User: The target is 7,8-dihydroneopterin aldolase from Prochlorothrix hollandica.

Target sequence: MAGGDRLVLRGIRAYGYTGYFAEEQRLGQWFEVDLVLWLDLGVAGRDDRLESTLDYGAVVQWVQDQLKSTQVKTLEALAESLAQGLLTRFGVARLQVSLTKCHPPIPDFAGQVTVIIERSSRTVL

Starting minibinder: GRRIITFRHEGFPAPNAPIPARSDDGADATVRISPDGDALRFAVDDRPVRADILEVVDQVVTLRIRN

Predicted complex (target, then binder):
Amino acid sequence: MAGGDRLVLRGIRAYGYTGYFAEEQRLGQWFEVDLVLWLDLGVAGRDDRLESTLDYGAVVQWVQDQLKSTQVKTLEALAESLAQGLLTRFGVARLQVSLTKCHPPIPDFAGQVTVIIERSSRTVL
Amino acid sequence: GRRIITFRHEGFPAPNAPIPARSDDGADATVRISPDGDALRFAVDDRPVRADILEVVDQVVTLRIRN
């Protein structure tokens, strides 16, 4: 098992309605997701077959759809929902989700808020 | 309410950062959104307002100002 191989997806953006304030949930805002997916890349690298690789286009689309349609209160809850869905839906055994609220409604703060979580599943595969 | 304000929302800009908006009379306006306790409050042209969010479509917000 190639323990270090990973696929990185950066800059998955979608407009979503997760937020603590009721107005935040009504108005929405941009979210950005970066993923690190630990995968054995060696099979596809040797045989050059699409069947041997993760369909990362489908991953991007699924994450975008979840960002748009999932409404929870906290970034932590949204990140957990994404991680669990990725583990079960795409058969990924280990992953990191970085979820950013790009323009949070925080007084005197012009920056971003990012939660980063790492999750594993031994039973998915 | 006495007027409708529309604006495009992309998030909550830094404090005191105005959002370009348009009044139903065709005039330009500004909207500010800021936290106040457990809610977000609106100001139009730097005046606090009581407002209802009537609609949000493709990030375009329709706000009704109440007296």

All structures and binding outcomes here are computed predictions, and none comes from measurement.

What does E10D do in the first round?

Expert: The binder's Glu10, in a loop, only grazes the target's Tyr15, Gln29, Trp30 and His103. With aspartate, the design is far superior by the score and becomes the baseline. Asp10 lies against the target's Trp30 and hydrogen-bonds to it, while the binder's Leu40 gains contact with the target's Glu24. The shorter side chain probably holds its carboxylate at a better distance for that bond.

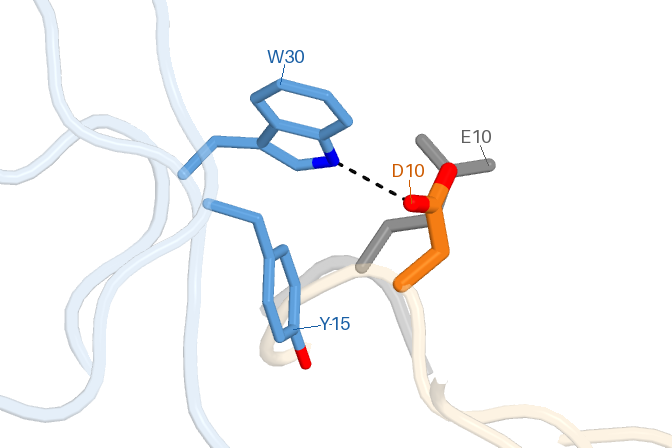
E10D is shown with the target's Tyr15 and Trp30, with the old side chain gray, the new one orange and target residues blue. The close-ups each come from a single predicted structure, whose polar contacts are dashed; some don't hold up in repeat predictions, and the text doesn't count them.

User: What about L54E on that baseline?

Expert: Leu54, on a binder strand, just brushes the target's Arg26. By the model, the new design is more likely to bind, so Glu54 is carried forward. It too only brushes Arg26, so the contacts do not explain the gain, though a negative charge near the arginine may help.

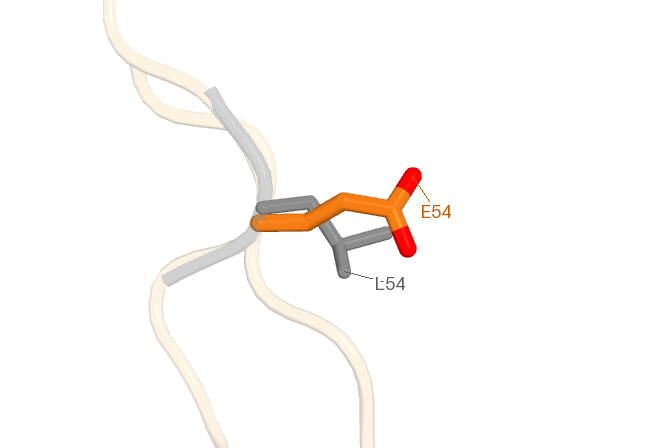
The close-up of L54E has no target residue near enough to draw.

User: And I53L, next door?

Expert: The binder's Ile53 rests against Glu23, Arg26 and Leu27 on a target helix, with a hydrogen bond from its backbone to Arg26. The replacement is far inferior by the score. Leu53 still meets Arg26 and Leu27 but loses Glu23 and the hydrogen bond. Isoleucine branches right beside the backbone, which favors strands and may set this one at the proper spacing from the helix.

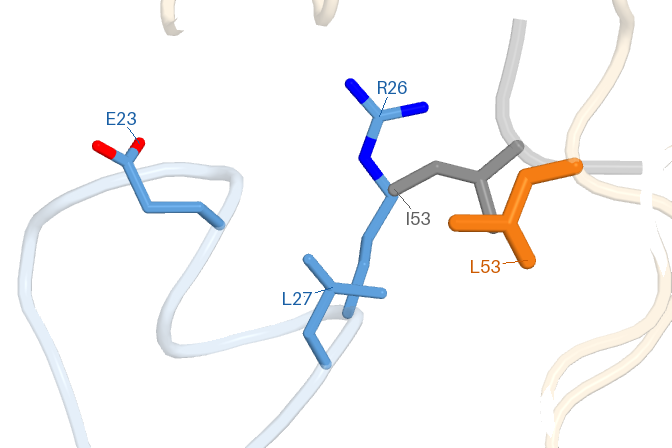
I53L appears beside the target's Glu23, Arg26 and Leu27.

User: How does the reverse swap, L40I, fare?

Expert: Leu40, on another binder strand, nestles among the target's Phe21, Glu23, Glu24 and Pro105, and its backbone hydrogen-bonds to Glu23. The model makes this variant much less likely to bind. Ile40 meets the target's Ala22, Glu23 and Arg26 instead, without the hydrogen bond. Other contacts rearrange too, with the binder's Phe12 losing the target's Glu24 and Leu27. Leucine's particular shape seems necessary to reach Phe21 and Pro105.

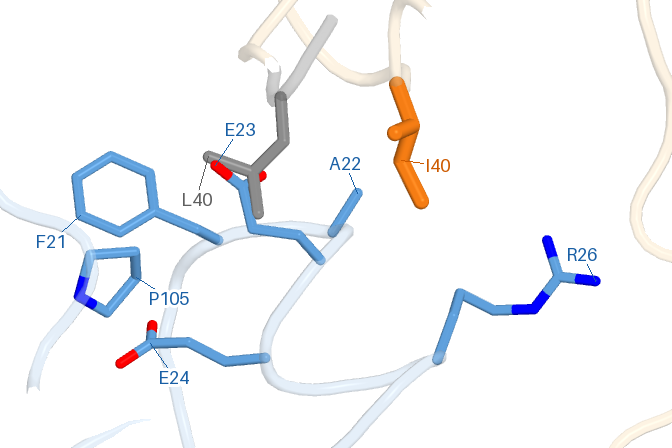
L40I is drawn among the target's Phe21, Ala22, Glu23, Glu24, Arg26 and Pro105.

User: What happens with G37M?

Expert: Gly37 sits in a binder loop, in marginal contact with the target's Phe21. By the score the two designs are about level, and the baseline keeps glycine. Met37 gets no more purchase on Phe21, which suggests that the added side chain lies outside the interface.

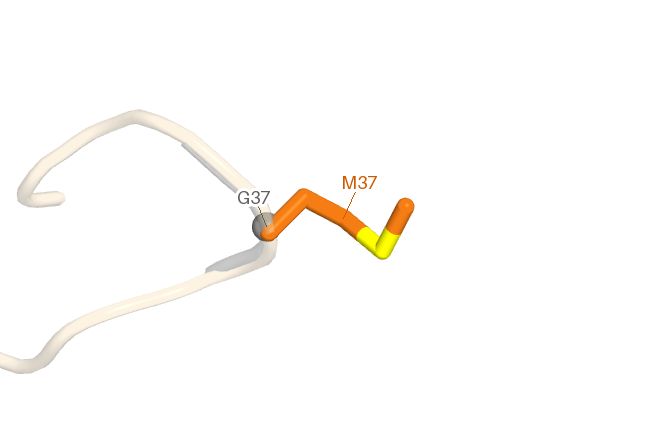
G37M is shown with no target residue in drawing range.

User: What does P35I do?

Expert: Pro35, on a binder strand, leans on Pro107 in a target loop. Binding becomes far less likely, by the model. The binder can no longer be placed reliably, so there are no new contacts to read. Proline's compact ring may suit the opposing proline, or its rigidity may shape this part of the binder.

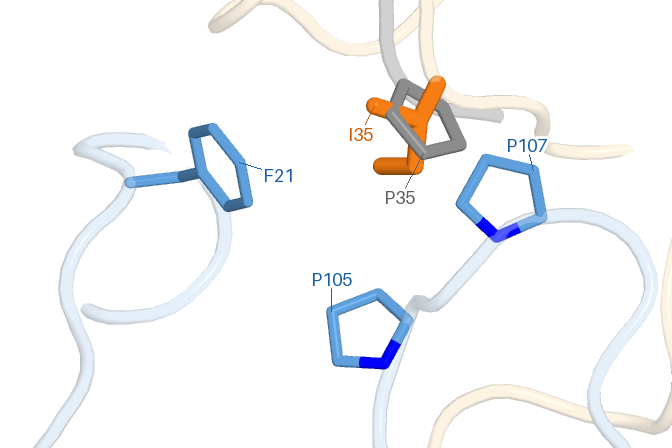
P35I is seen with the target's Phe21, Pro105 and Pro107.

User: F12Y adds a hydroxyl. How does that go?

Expert: The binder's Phe12 reaches from a loop to sit among the target's Glu24, Leu27, Gln29 and Pro105. Tyrosine is inferior by the score, and by a wide margin. No dependable arrangement of the complex emerges. The site plausibly fits phenylalanine closely, with little room for anything extra on the ring.

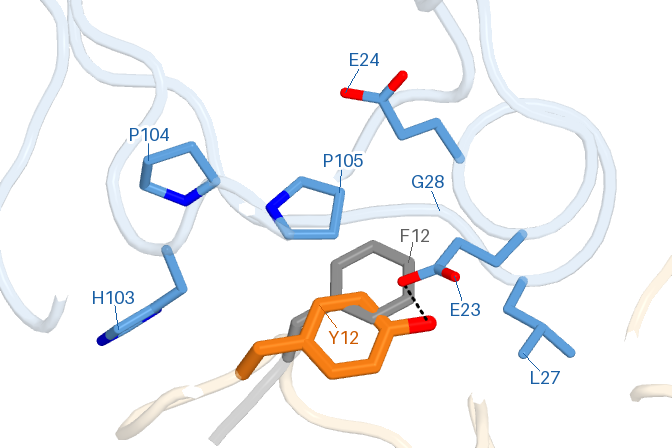
The target's Glu23, Glu24, Leu27, Gly28, His103, Pro104 and Pro105 surround F12Y.

User: And L40K?

Expert: The baseline's Leu40 touches the target's Phe21, Glu23, Glu24 and Pro105, with its backbone bond to Glu23. With lysine, the design is much less likely to bind, by the model. Lys40 finds no lasting partner despite the nearby glutamates, and the binder's Pro35 slides from the target's Pro107 to Glu23 and Pro105. Together with the isoleucine result, this suggests that the site needs both leucine's nonpolar surface and its shape.

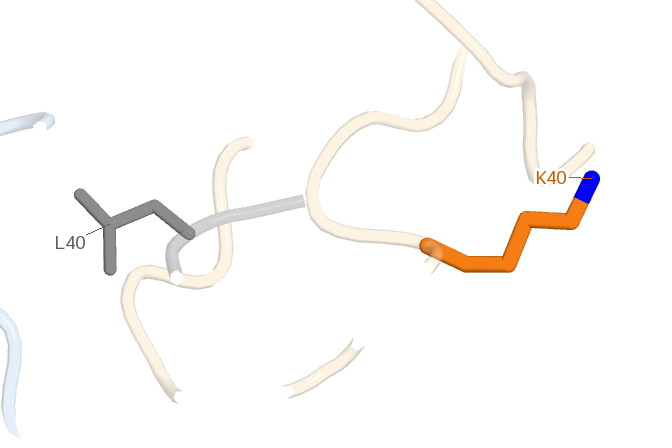
L40K is shown with the old binder overlaid on the new pose and no target residue near enough to draw.

User: What comes of I53M?

Expert: Ile53 supplies the binder's contact with the target's Glu23, Arg26 and Leu27, including the backbone bond to Arg26. The score rates methionine far inferior. The binder's placement becomes too uncertain to interpret. Like leucine, methionine has no branch beside the backbone, so being hydrophobic is apparently not enough here.

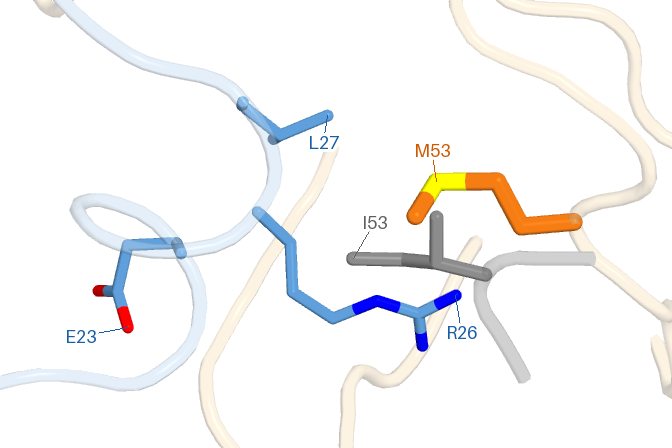
I53M is pictured against the target's Glu23, Arg26 and Leu27.

User: How about Q59D?

Expert: Gln59, in a binder loop, lies against the target's Tyr15. This replacement leaves the design far less likely to bind, by the model. Asp59 keeps Tyr15 and adds a hydrogen bond to the target's Trp30, but the binder settles differently. Its Asp10 loses the bond to Trp30, its Phe12 loses the target's Leu27, and its Ala14 loses the target's Ala110. The two aspartates may compete for one partner, so the new bond comes at the cost of established contacts.

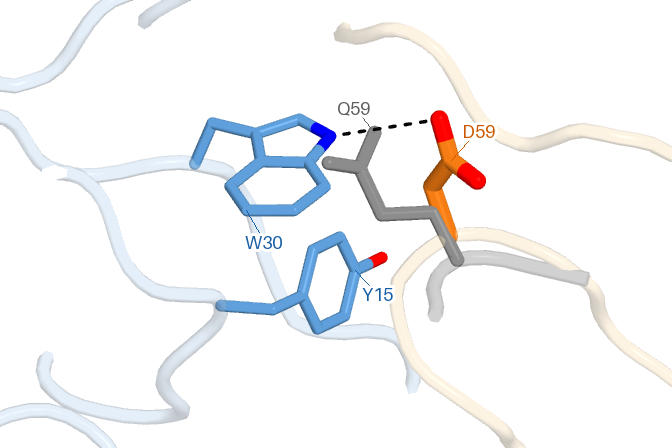
Q59D appears with the target's Tyr15 and Trp30, the old binder superimposed on the new pose.

User: What does the next round, G37Y, show?

Expert: The binder's Gly37 is only at the fringe of the target's Phe21. Tyrosine leaves the design about as likely to bind, by the model, and is not adopted. Its ring merely skims Phe21, as methionine does, so this position seems to tolerate bulk without benefiting from it.

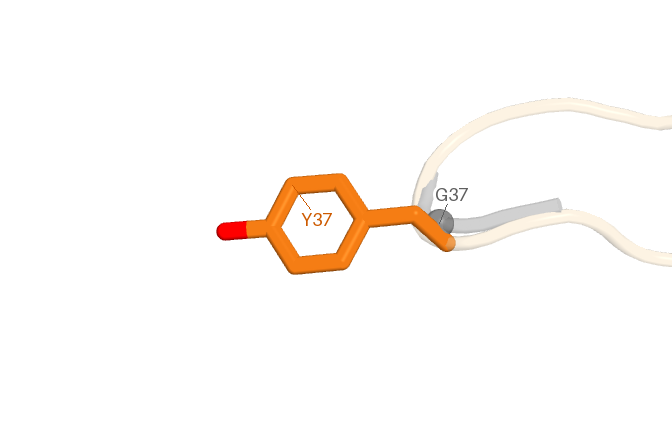
G37Y is displayed without target residues, as none lies close enough.

User: And I33L?

Expert: Ile33, on a binder strand, makes only faint contact with the target's Leu27. By the score, the variant is greatly inferior. Leu33 has the same faint contact, so the interface offers no explanation. Isoleucine may be supporting the binder's own fold.

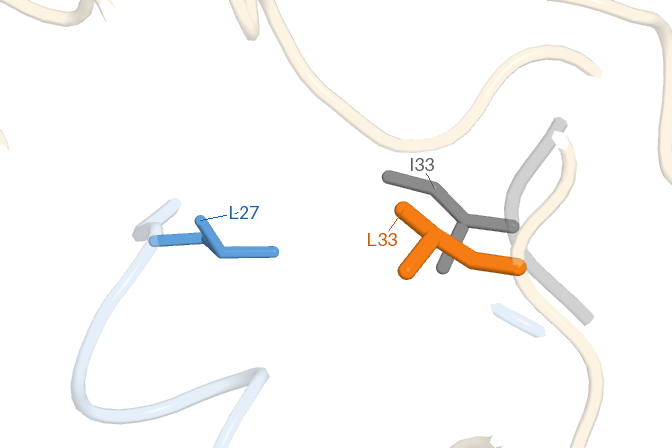
I33L is shown near the target's Leu27.

User: What is the effect of A14W?

Expert: Ala14, in a binder loop, touches Ala110 in a target loop. The score is essentially unchanged, so alanine stays. Trp14 touches the same Ala110 and gains no other partner. There seems to be room for a large ring here, but no pocket to reward it.

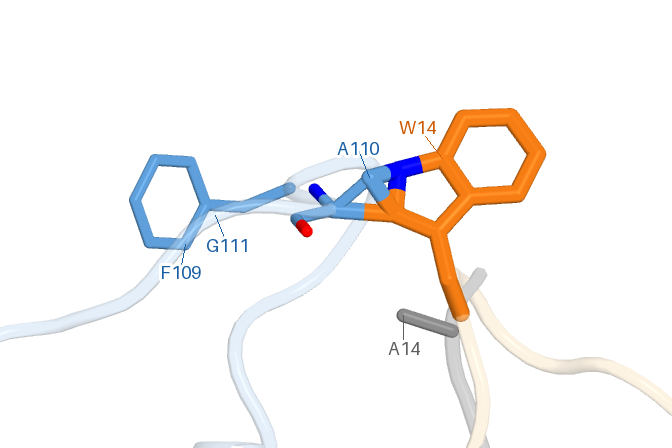
A14W is drawn with the target's Phe109, Ala110 and Gly111.

User: How does V61F compare with the baseline?

Expert: Val61, on a binder strand, presses against the target's Leu27. The model finds the variant much less likely to bind. It yields no trustworthy binding position. The binder's His9, Phe12, Phe42 and Ile53 already gather around Leu27, so an added ring probably overcrowds the site.

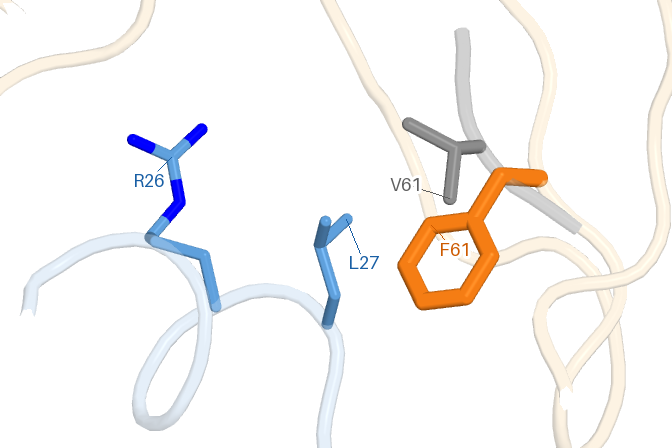
V61F appears alongside the target's Arg26 and Leu27.

User: What about A39R?

Expert: Ala39, on the binder strand that carries Leu40, lightly touches the target's Phe21 and Glu23. Arginine is superior by the score, and this design becomes the baseline. Arg39 lies along Glu23 and forms a salt bridge with it. Its length and positive charge likely let it use an acidic group that alanine cannot engage, while Leu40 stays in place.

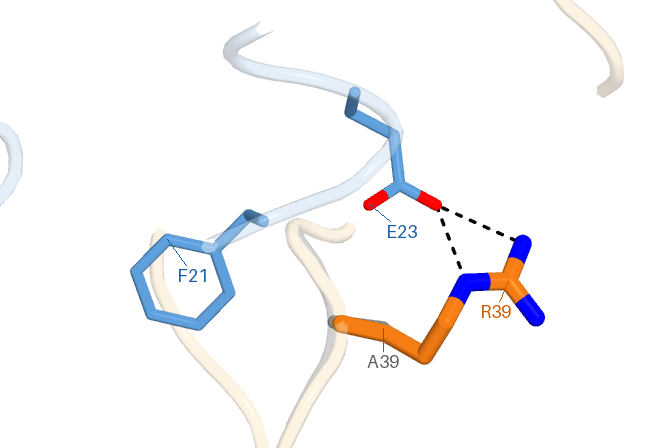
A39R is shown with the target's Phe21 and Glu23.

User: And D10Q on that design?

Expert: The binder's Asp10 rests on the target's Trp30 and hydrogen-bonds to it. With glutamine, binding is far less likely, by the model. Gln10 only skirts the target's Tyr15, Trp30 and His103, and the binder's His9 loses a hydrogen bond to the backbone of the target's Leu27. Glutamine is as long as the original glutamate and also misses the Trp30 bond, which suggests that aspartate's short reach matters and charge alone is insufficient.

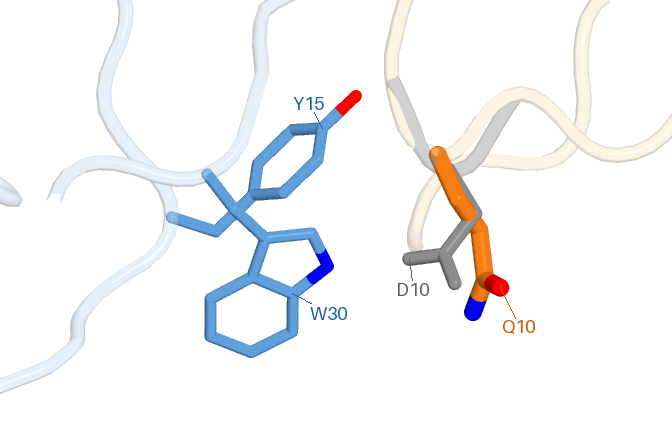
D10Q is pictured with the target's Tyr15 and Trp30.

User: What does F12W do?

Expert: The binder's Phe12 contacts the target's Glu24, Leu27, Gln29 and Pro105, and in this baseline it shares a backbone-to-backbone hydrogen bond with the target's His103. Tryptophan comes out far inferior by the score. Trp12 keeps those side-chain contacts and spreads onto the target's His103 and Pro104, but the backbone bond disappears. The larger ring may push the loop out of position, consistent with the tight fit suggested by tyrosine.

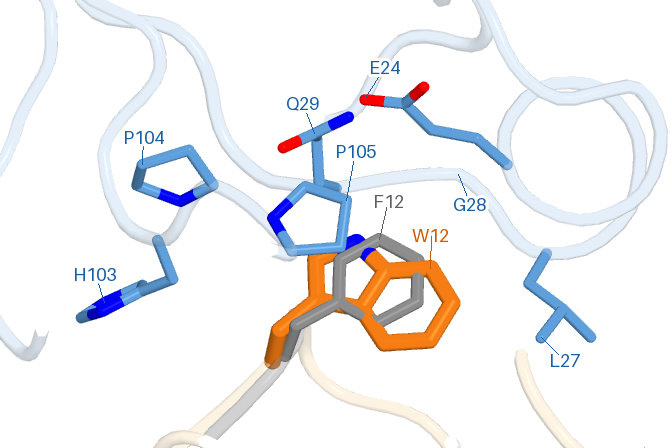
F12W is seen among the target's Glu24, Leu27, Gly28, Gln29, His103, Pro104 and Pro105.

User: Which design is best overall?

Expert: It is the one carrying E10D+L54E+A39R. It is far superior to the starting design by the score, and its interface is predicted with confidence.

Final sequence: GRRIITFRHDGFPAPNAPIPARSDDGADATVRISPDGDRLRFAVDDRPVRADIEEVVDQVVTLRIRN

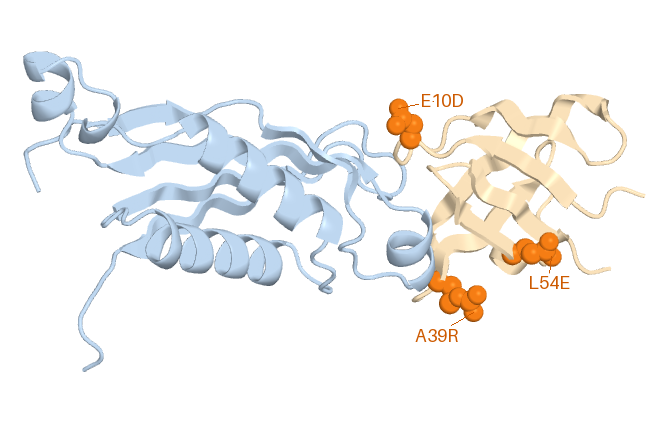
The whole complex has the target in pale blue and the binder in pale orange, with side chains that differ from the start as orange spheres.

User: What does this target want from a binder?

Expert: The predictions favor closely fitted nonpolar side chains around the target's helix from Glu23 to Leu27 and its neighboring loops. On the binder, that means phenylalanine at 12, leucine at 40, isoleucine at 53 and a small valine at 61, with proline at 35 facing the target's Pro107. The binder's His9, which hydrogen-bonds to the target's Tyr15 and the backbone of Leu27 and Gly28, and its Phe42, against Leu27, also carry the interface, though neither is varied.

Around that core, the predictions favor a short aspartate at binder position 10 for the target's Trp30, arginine at 39 for its Glu23, and glutamine kept at 59 against its Tyr15. They also prefer glutamate at 54 and isoleucine at 33, for reasons the contacts leave open.

They argue against enlarging binder positions 12 or 61, putting lysine at 40, or adding a second aspartate near the target's Trp30. Extra bulk at 14 or 37 brings no predicted gain, and even swapping leucine and isoleucine is costly at 33, 40 and 53.